# Exploring a nanobody interface with ribosome-binding factor A

The target is ribosome-binding factor A from Anaeromyxobacter, a bacterial protein that helps the small ribosomal subunit mature.

Target sequence: MSTHSRPARVAEEFRHGLADVIARGLKDPRVTGFITVTGAKMSPDLKEVTAYVSIHAEDAERERTLEGLKAASTFLQREVARSLRLRHTPHLRFVYDESVARGDRIERLLKEAREKDSHGES

Starting nanobody (VHH) sequence: QLQLVESGGGLVQAGGSMRLSCAASGTIRSYIMGWHRQAPGKQRELVAKIAGRNILYDDSVKGRFTISRDNTKNTVYLQMNSLKVEDTAVYYCAAQDYSSIEWLYWGQGTQVTVSS

The two are predicted to dock like this:
Amino acid sequence: MSTHSRPARVAEEFRHGLADVIARGLKDPRVTGFITVTGAKMSPDLKEVTAYVSIHAEDAERERTLEGLKAASTFLQREVARSLRLRHTPHLRFVYDESVARGDRIERLLKEAREKDSHGES
Amino acid sequence: QLQLVESGGGLVQAGGSMRLSCAASGTIRSYIMGWHRQAPGKQRELVAKIAGRNILYDDSVKGRFTISRDNTKNTVYLQMNSLKVEDTAVYYCAAQDYSSIEWLYWGQGTQVTVSS
Repeated sequence: MSTHSRPARVAEEFRHGLADVIARGLKDPRVTGFITVTGAKMSPDLKEVTAYVSIHAEDAERERTLEGLKAASTFLQREVARSLRLRHTPHLRFVYDESVARGDRIERLLKEAREKDSHGES
Repeated sequence: QLQLVESGGGLVQAGGSMRLSCAASGTIRSYIMGWHRQAPGKQRELVAKIAGRNILYDDSVKGRFTISRDNTKNTVYLQMNSLKVEDTAVYYCAAQDYSSIEWLYWGQGTQVTVSS
């Protein structure tokens, strides 16, 4: 009941808090892509948090942005935990969310297929 | 709740220039701001977006369009140069926060018509 939803509620708060800290800007010069915090999962004991992120950028810029974001994880976990007044600062790790990039690719392929079908043929 | 109002659209000859403005009801610093357009019979498409110093353009407008923002005036701009007939569309200002892949707030749009 409330116990099984507590890590989920804290995860959602952490997701928004993390998005807010990122929105204020990171100093690492590698962070140049457009970051979205698409999800978060919190361990039952609230000591571990996985943040799912999507980055809209060219491939090399995306990789650099992810590196910079990961390098900031100690700072980010501390700032978010402080803002949420958590008893323990959870250990933050990042996982890239492929679903957004995959969705864009599928839409492009569908558009290309429709354009091929709509071209006049003999 | 962020309200967005576009202005600056109208009729312009091909090869001409036009500047669109998007006034926001509140601070835009913490948002990804973007311009989208929808031509007749087509789906709405992203033209350009900006967050801090980060800018992205659709390939069809690179080198011709420039997005910028003024955080003190809570305003986003789209400078459109070397306009083409295919740039004819309704242009929308939109805002996305860093916690969602969807554009949360939209303006009503301003018509841009490029005549030959």

The site on the target spans helical residues (R15, H16, A19, D20, I22, A23, R24 and V100), strand residues (F34 to T38, and H56) and the loop residues T32 and G33. Numbering runs sequentially along each chain and follows no antibody scheme.

All structures and changes in binding here come from computation, not experiment. Each step mutates the incumbent, meaning the best nanobody so far, and is judged against it.

## Step 1: N54→W and Q96→S

What happens when N54→W in CDR2 is paired with Q96→S in CDR3?

Result: Predicted affinity falls sharply, and the starting design remains the incumbent. N54 hydrogen-bonds to the target backbone at T32 and G33 and rests against target T32 and F34, while Q96 only grazes target T36. The variant has no reliable pose, but a bulky indole probably cannot reproduce the small amide's bonds.

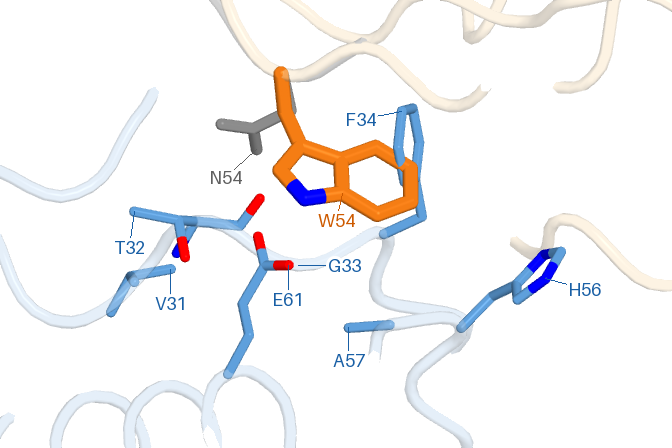
N54→W overlaid on the incumbent's pose near target T32, G33 and F34, with the old side chain gray, the new one orange and target residues blue. The close-ups each come from a single predicted structure, whose polar contacts are dashed; only those that persist from model to model count as bonds in the text.

## Step 2: N54→V and I55→E

How do the neighboring CDR2 mutations N54→V and I55→E fare?

Result: The pair is predicted to bind far worse and is dropped. No dependable model of the complex emerges. Valine cannot form N54's side-chain hydrogen bonds, and glutamate puts a charge where I55 brushes target F34, so either could be responsible.

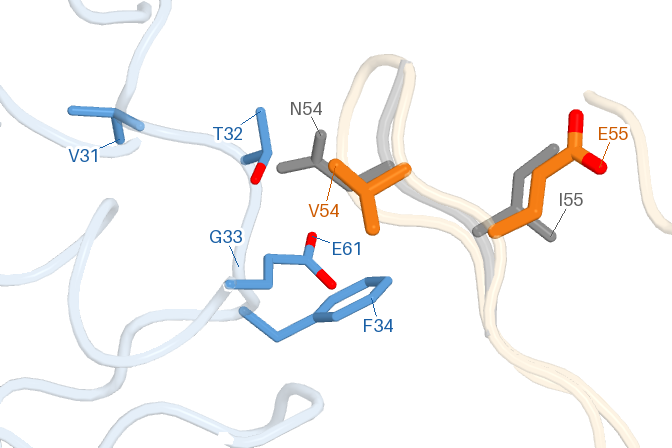
N54→V and I55→E overlaid on the incumbent's pose near target T32, G33 and F34.

## Step 3: R29→F and N54→W

What does N54→W do alongside R29→F in CDR1?

Result: Together they are predicted to destabilize the complex severely, and neither is kept. R29 only skims target A23, and the variant cannot be placed with confidence. Every variant so far removes N54, which points to its bonds with the target loop, although none changes it alone.

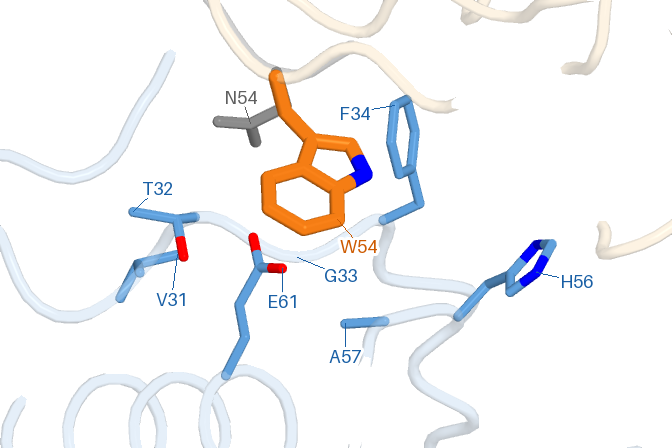
N54→W superimposed on the incumbent's pose beside target T32, G33, F34 and H56.

## Step 4: S30→L

What follows from S30→L in CDR1?

Result: This mutation is predicted to improve binding and joins the incumbent. Serine hardly reaches target A23, whereas leucine lies against both A23 and R24. The longer, nonpolar side chain likely helps by covering exposed helix surface, where alanine's methyl group and arginine's hydrocarbon stem offer suitable partners.

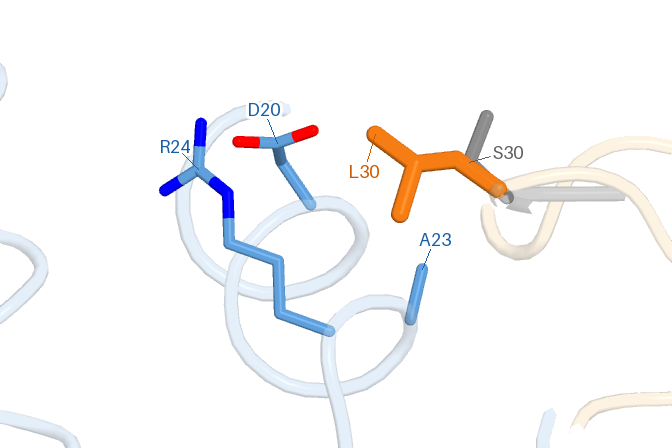
S30→L beside target D20, A23 and R24.

## Step 5: K49→R and A51→I

How does CDR2 respond to K49→R with A51→I?

Result: The combination is predicted to be highly damaging and is set aside. Both original residues touch target F34, and K49 also contacts and hydrogen-bonds to target H56. Two larger side chains may crowd this patch, though there is no trustworthy pose to confirm it.

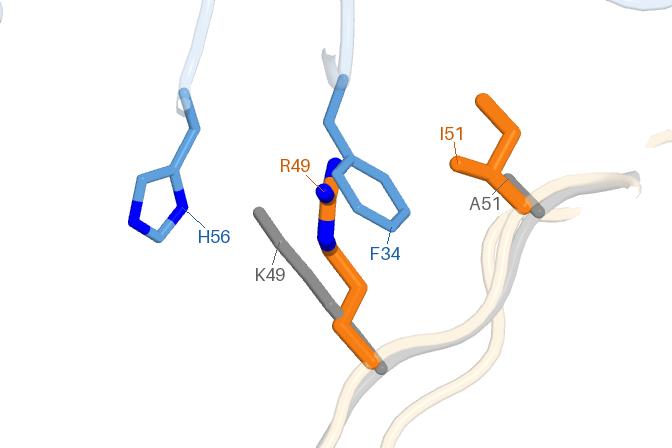
K49→R and A51→I overlaid on the incumbent's pose near target F34 and H56.

## Step 6: Y98→W

What comes of exchanging aromatic residues in CDR3 with Y98→W?

Result: Predicted affinity drops steeply, so tyrosine stays. Y98 nestles against target A19, I22 and A23, while its backbone hydrogen-bonds to that of target V37. The variant's pose is uncertain, but tryptophan's double ring may be a poor fit between helix and strand.

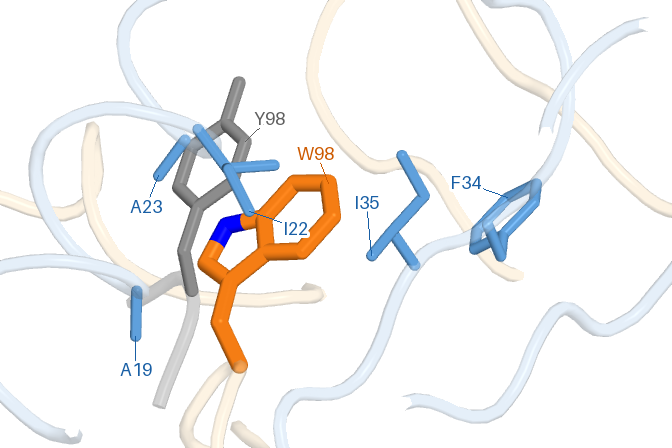
Y98→W among target A19, I22, A23, F34 and I35.

## Step 7: K49→Q and Y98→L

What is the effect of K49→Q together with Y98→L?

Result: The mutations are predicted to impair binding greatly and are discarded. Glutamine shortens and neutralizes the side chain that reaches target H56, while leucine removes the ring lying against the target helix. With no reliable pose and two contact points altered, the cause stays open.

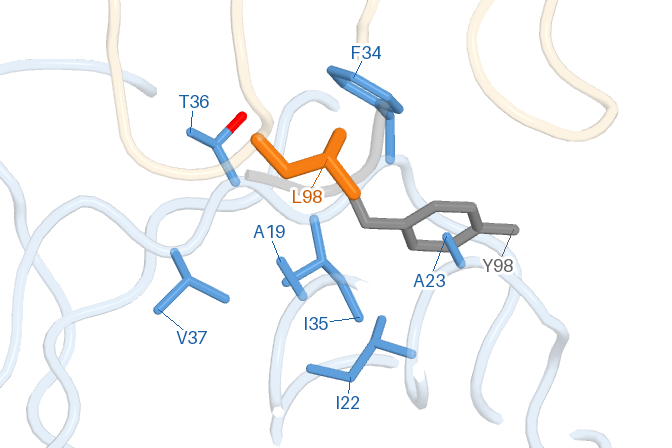
Y98→L near target A19, I22, A23 and V37.

## Step 8: D97→P and W103→P

What happens when CDR3 receives the prolines D97→P and W103→P?

Result: The pair is predicted to stabilize the complex, and both are carried forward. Neither position has a lasting target contact before or after, so contacts do not explain the gain. Proline restricts backbone motion and might hold CDR3 in a shape suited to binding.

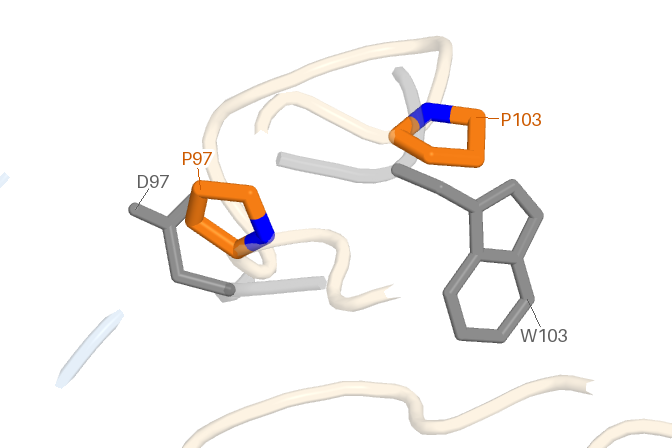
D97→P and W103→P, with no target residue near enough to be drawn.

## Step 9: Y98→G and S99→D

How does the nanobody fare with Y98→G and S99→D in CDR3?

Result: It is predicted to bind worse, and the incumbent stands. Glycine keeps the backbone bond to target V37 but gives up tyrosine's packing against the helix. D99 retains serine's hydrogen bonds, through the backbone to target R15 and also to H16, and adds packing against H16. The missing ring is therefore the likelier cause.

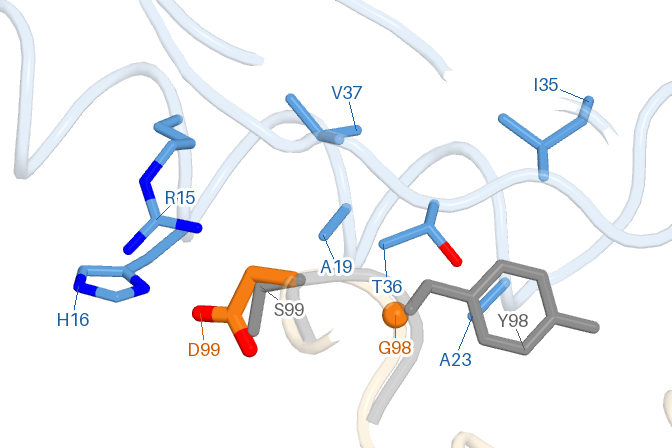
Y98→G and S99→D near target R15, H16, A19, A23 and V37.

## Step 10: R29→K and Y98→M

What do R29→K and Y98→M do in combination?

Result: Predicted affinity falls, and neither mutation is retained. In the incumbent, R29 sits near the similarly charged target R24, while K29 makes no persistent contact. Methionine preserves the backbone bond to target V37 and packing with I22 and A23, but loses A19. A flexible chain may cover this surface less fully than tyrosine's ring.

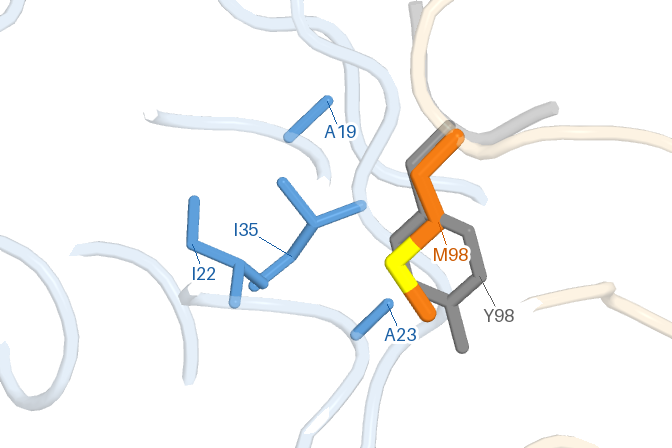
Y98→M beside target A19, I22, A23 and I35.

## Step 11: I50→W

How does I50→W in CDR2 affect the complex?

Result: It is predicted to destabilize the complex strongly, so isoleucine remains. I50 has only a glancing contact with target F34, too little to explain the loss, and the variant has no well-defined pose. Tryptophan might distort the CDR2 segment that presents K49 and A51.

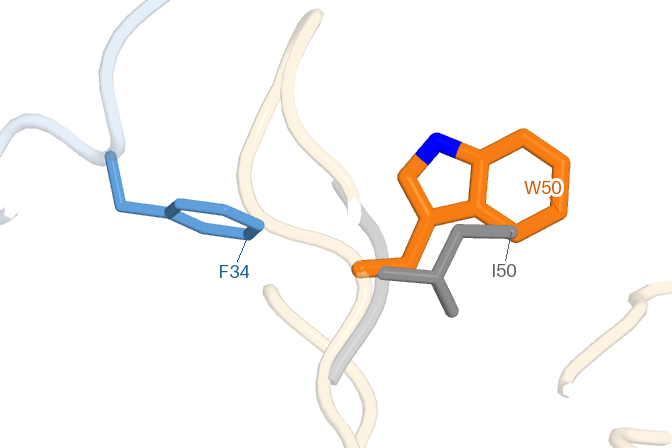
I50→W overlaid on the incumbent's pose near target F34.

## Step 12: A51→G and S99→V

What results from A51→G in CDR2 with S99→V in CDR3?

Result: The combination is predicted to be advantageous and becomes the incumbent. Glycine gives up most of alanine's contact with target F34. Valine loses the hydrogen bond to target H16, keeps the backbone bond to R15, and now packs against both. That packing plausibly drives the gain, but neither mutation is tested alone.

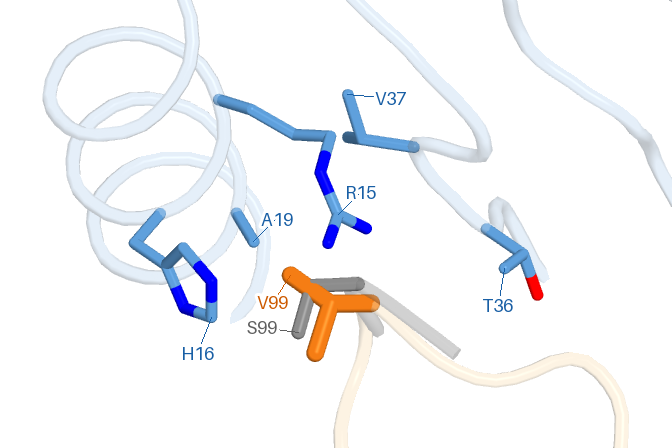
S99→V beside target R15, H16 and A19.

## Step 13: V99→I

What does the extra carbon of V99→I do?

Result: Predicted affinity is essentially unchanged, and valine stays. Isoleucine makes the same backbone bond to target R15 and likewise leans on R15 and H16. Valine seems already large enough to cover the available surface.

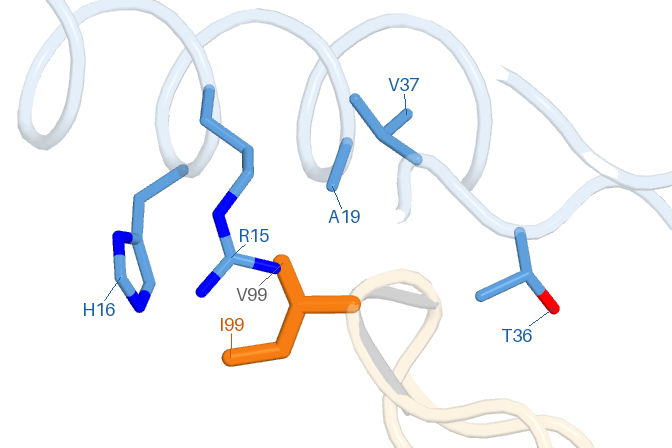
V99→I beside target R15, H16 and A19.

## Step 14: K49→V

What happens with K49→V in CDR2?

Result: This single mutation is predicted to impair binding severely and is rejected. Valine still touches target F34 but loses both the packing and the hydrogen bond with target H56. The nanobody's L56 also loses contact with that histidine. Lysine's reach and terminal amine appear to supply something a short hydrophobic residue cannot.

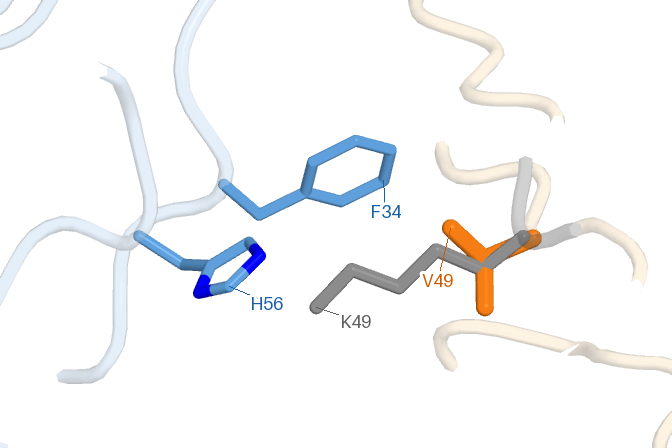
K49→V next to target F34 and H56.

## Step 15: I101→N

How does the polar substitution I101→N in CDR3 fare?

Result: It is predicted to be tolerated without a clear gain, so the incumbent is kept. Isoleucine rests on target T36 and V100. Asparagine maintains the V100 contact and hydrogen-bonds to T36, which may offset the lost packing.

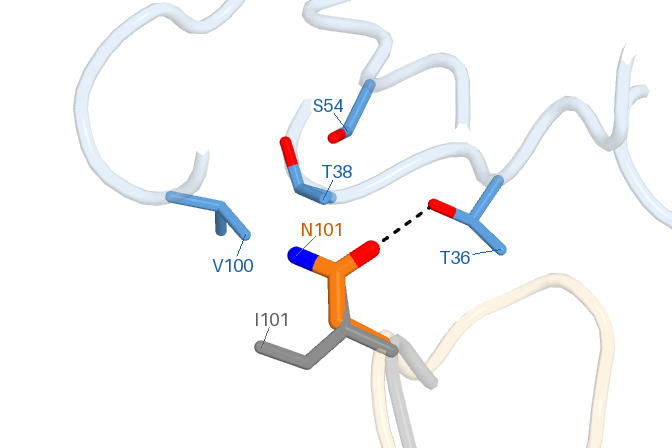
I101→N near target T36, T38 and V100.

## Step 16: I101→P and E102→D

What is the outcome of I101→P with E102→D in CDR3?

Result: The variant is predicted to bind about as well as the incumbent, which stays. Proline keeps the contact with target V100 but not T36, and position 102 has no consistent target contact in either form. Side-chain packing against target T36 thus looks dispensable.

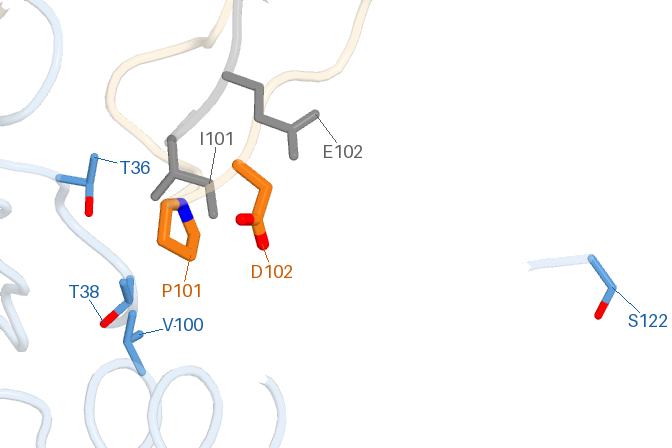
I101→P and E102→D with target T36, T38 and V100.

## Step 17: R29→Y and Y98→D

What follows when R29→Y accompanies Y98→D?

Result: Predicted affinity plunges, and both mutations are dropped. The variant cannot be positioned reliably. R29→Y removes a positive charge near target R24, but Y98→D puts a carboxylate where a ring meets nonpolar target A19, I22 and A23. Given the other losses involving position 98, aspartate is the stronger suspect.

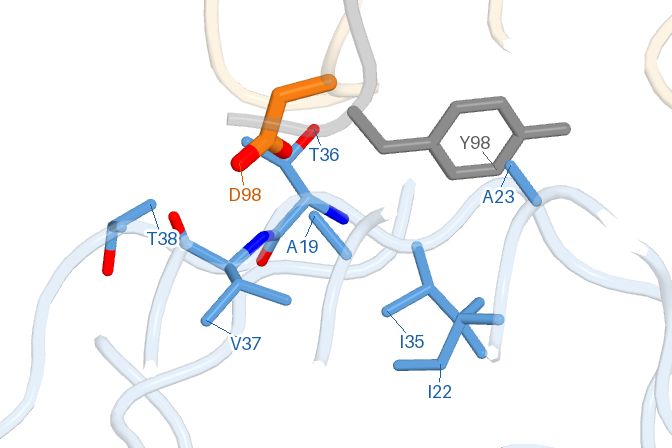
Y98→D overlaid on the incumbent's pose near target A19, I22, A23 and V37.

## Step 18: R29→Q

What does R29→Q in CDR1 do on its own?

Result: The mutation is predicted to be neutral and is not adopted. Glutamine removes the like-charge pairing with target R24 and only brushes A23 and R24. Meanwhile, nanobody L30 loses its packing with target A23, as does nanobody L56 with target H56. These effects may cancel, or each may simply be small.

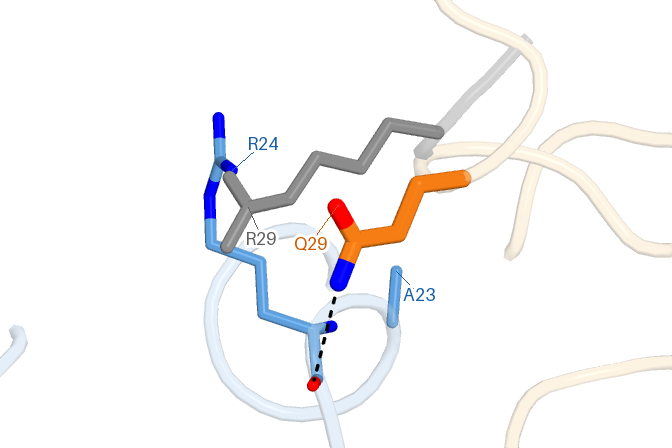
R29→Q beside target A23 and R24.

## Step 19: L30→T and N54→D

How do L30→T in CDR1 and N54→D in CDR2 affect binding?

Result: They are predicted to impair binding, leaving the incumbent in place. L30 by now covers target D20, A23 and R24, whereas threonine reaches only A23. D54 lies against target T32, G33 and F34 and keeps the hydrogen bond to the G33 backbone, but loses the one to T32 and brings negative charge near target E61. Nanobody K49 and L56 also stop packing against target H56. Either mutation could account for the decline.

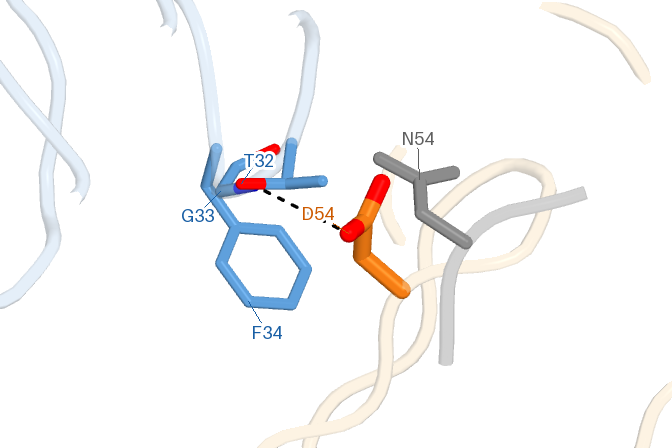
N54→D beside target T32, G33 and F34.

## The best design

The best design of the series carries S30→L, A51→G, D97→P, S99→V and W103→P. It is predicted to bind far better than the start, and its interface is modelled with confidence.

Final sequence: QLQLVESGGGLVQAGGSMRLSCAASGTIRLYIMGWHRQAPGKQRELVAKIGGRNILYDDSVKGRFTISRDNTKNTVYLQMNSLKVEDTAVYYCAAQPYVSIEPLYWGQGTQVTVSS

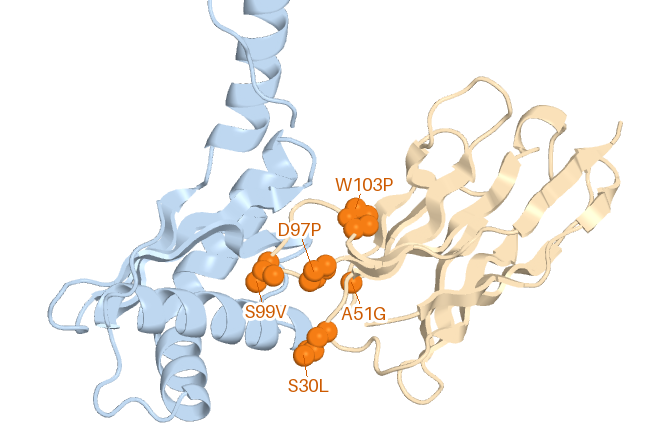
The whole final complex, with the target pale blue, the nanobody pale orange and side chains that differ from the start as orange spheres.

## What does this target want from a binder?

Along the target helix, the predictions favor well-fitted, largely nonpolar side chains: leucine at nanobody position 30 against target D20, A23 and R24, tyrosine at 98 against target A19, I22 and A23, and valine or isoleucine at 99 against target R15 and H16. The backbones of nanobody Y98, V99 and S100 hydrogen-bond to target V37, R15 and T36, respectively. Prolines at 97 and 103 are favored as a pair, perhaps for shaping this loop.

Around target F34, the predictions favor packing from nanobody I32 and L56 together with specific polar partners: lysine at 49 for target H56 and, on evidence from paired mutations only, asparagine at 54 for the backbone of target T32 and G33.

Nanobody positions 29, 101 and 102 appear to leave room for variation. The predictions argue against replacing K49, N54 or Y98, even with chemically similar residues, and against putting a bulky tryptophan at position 50.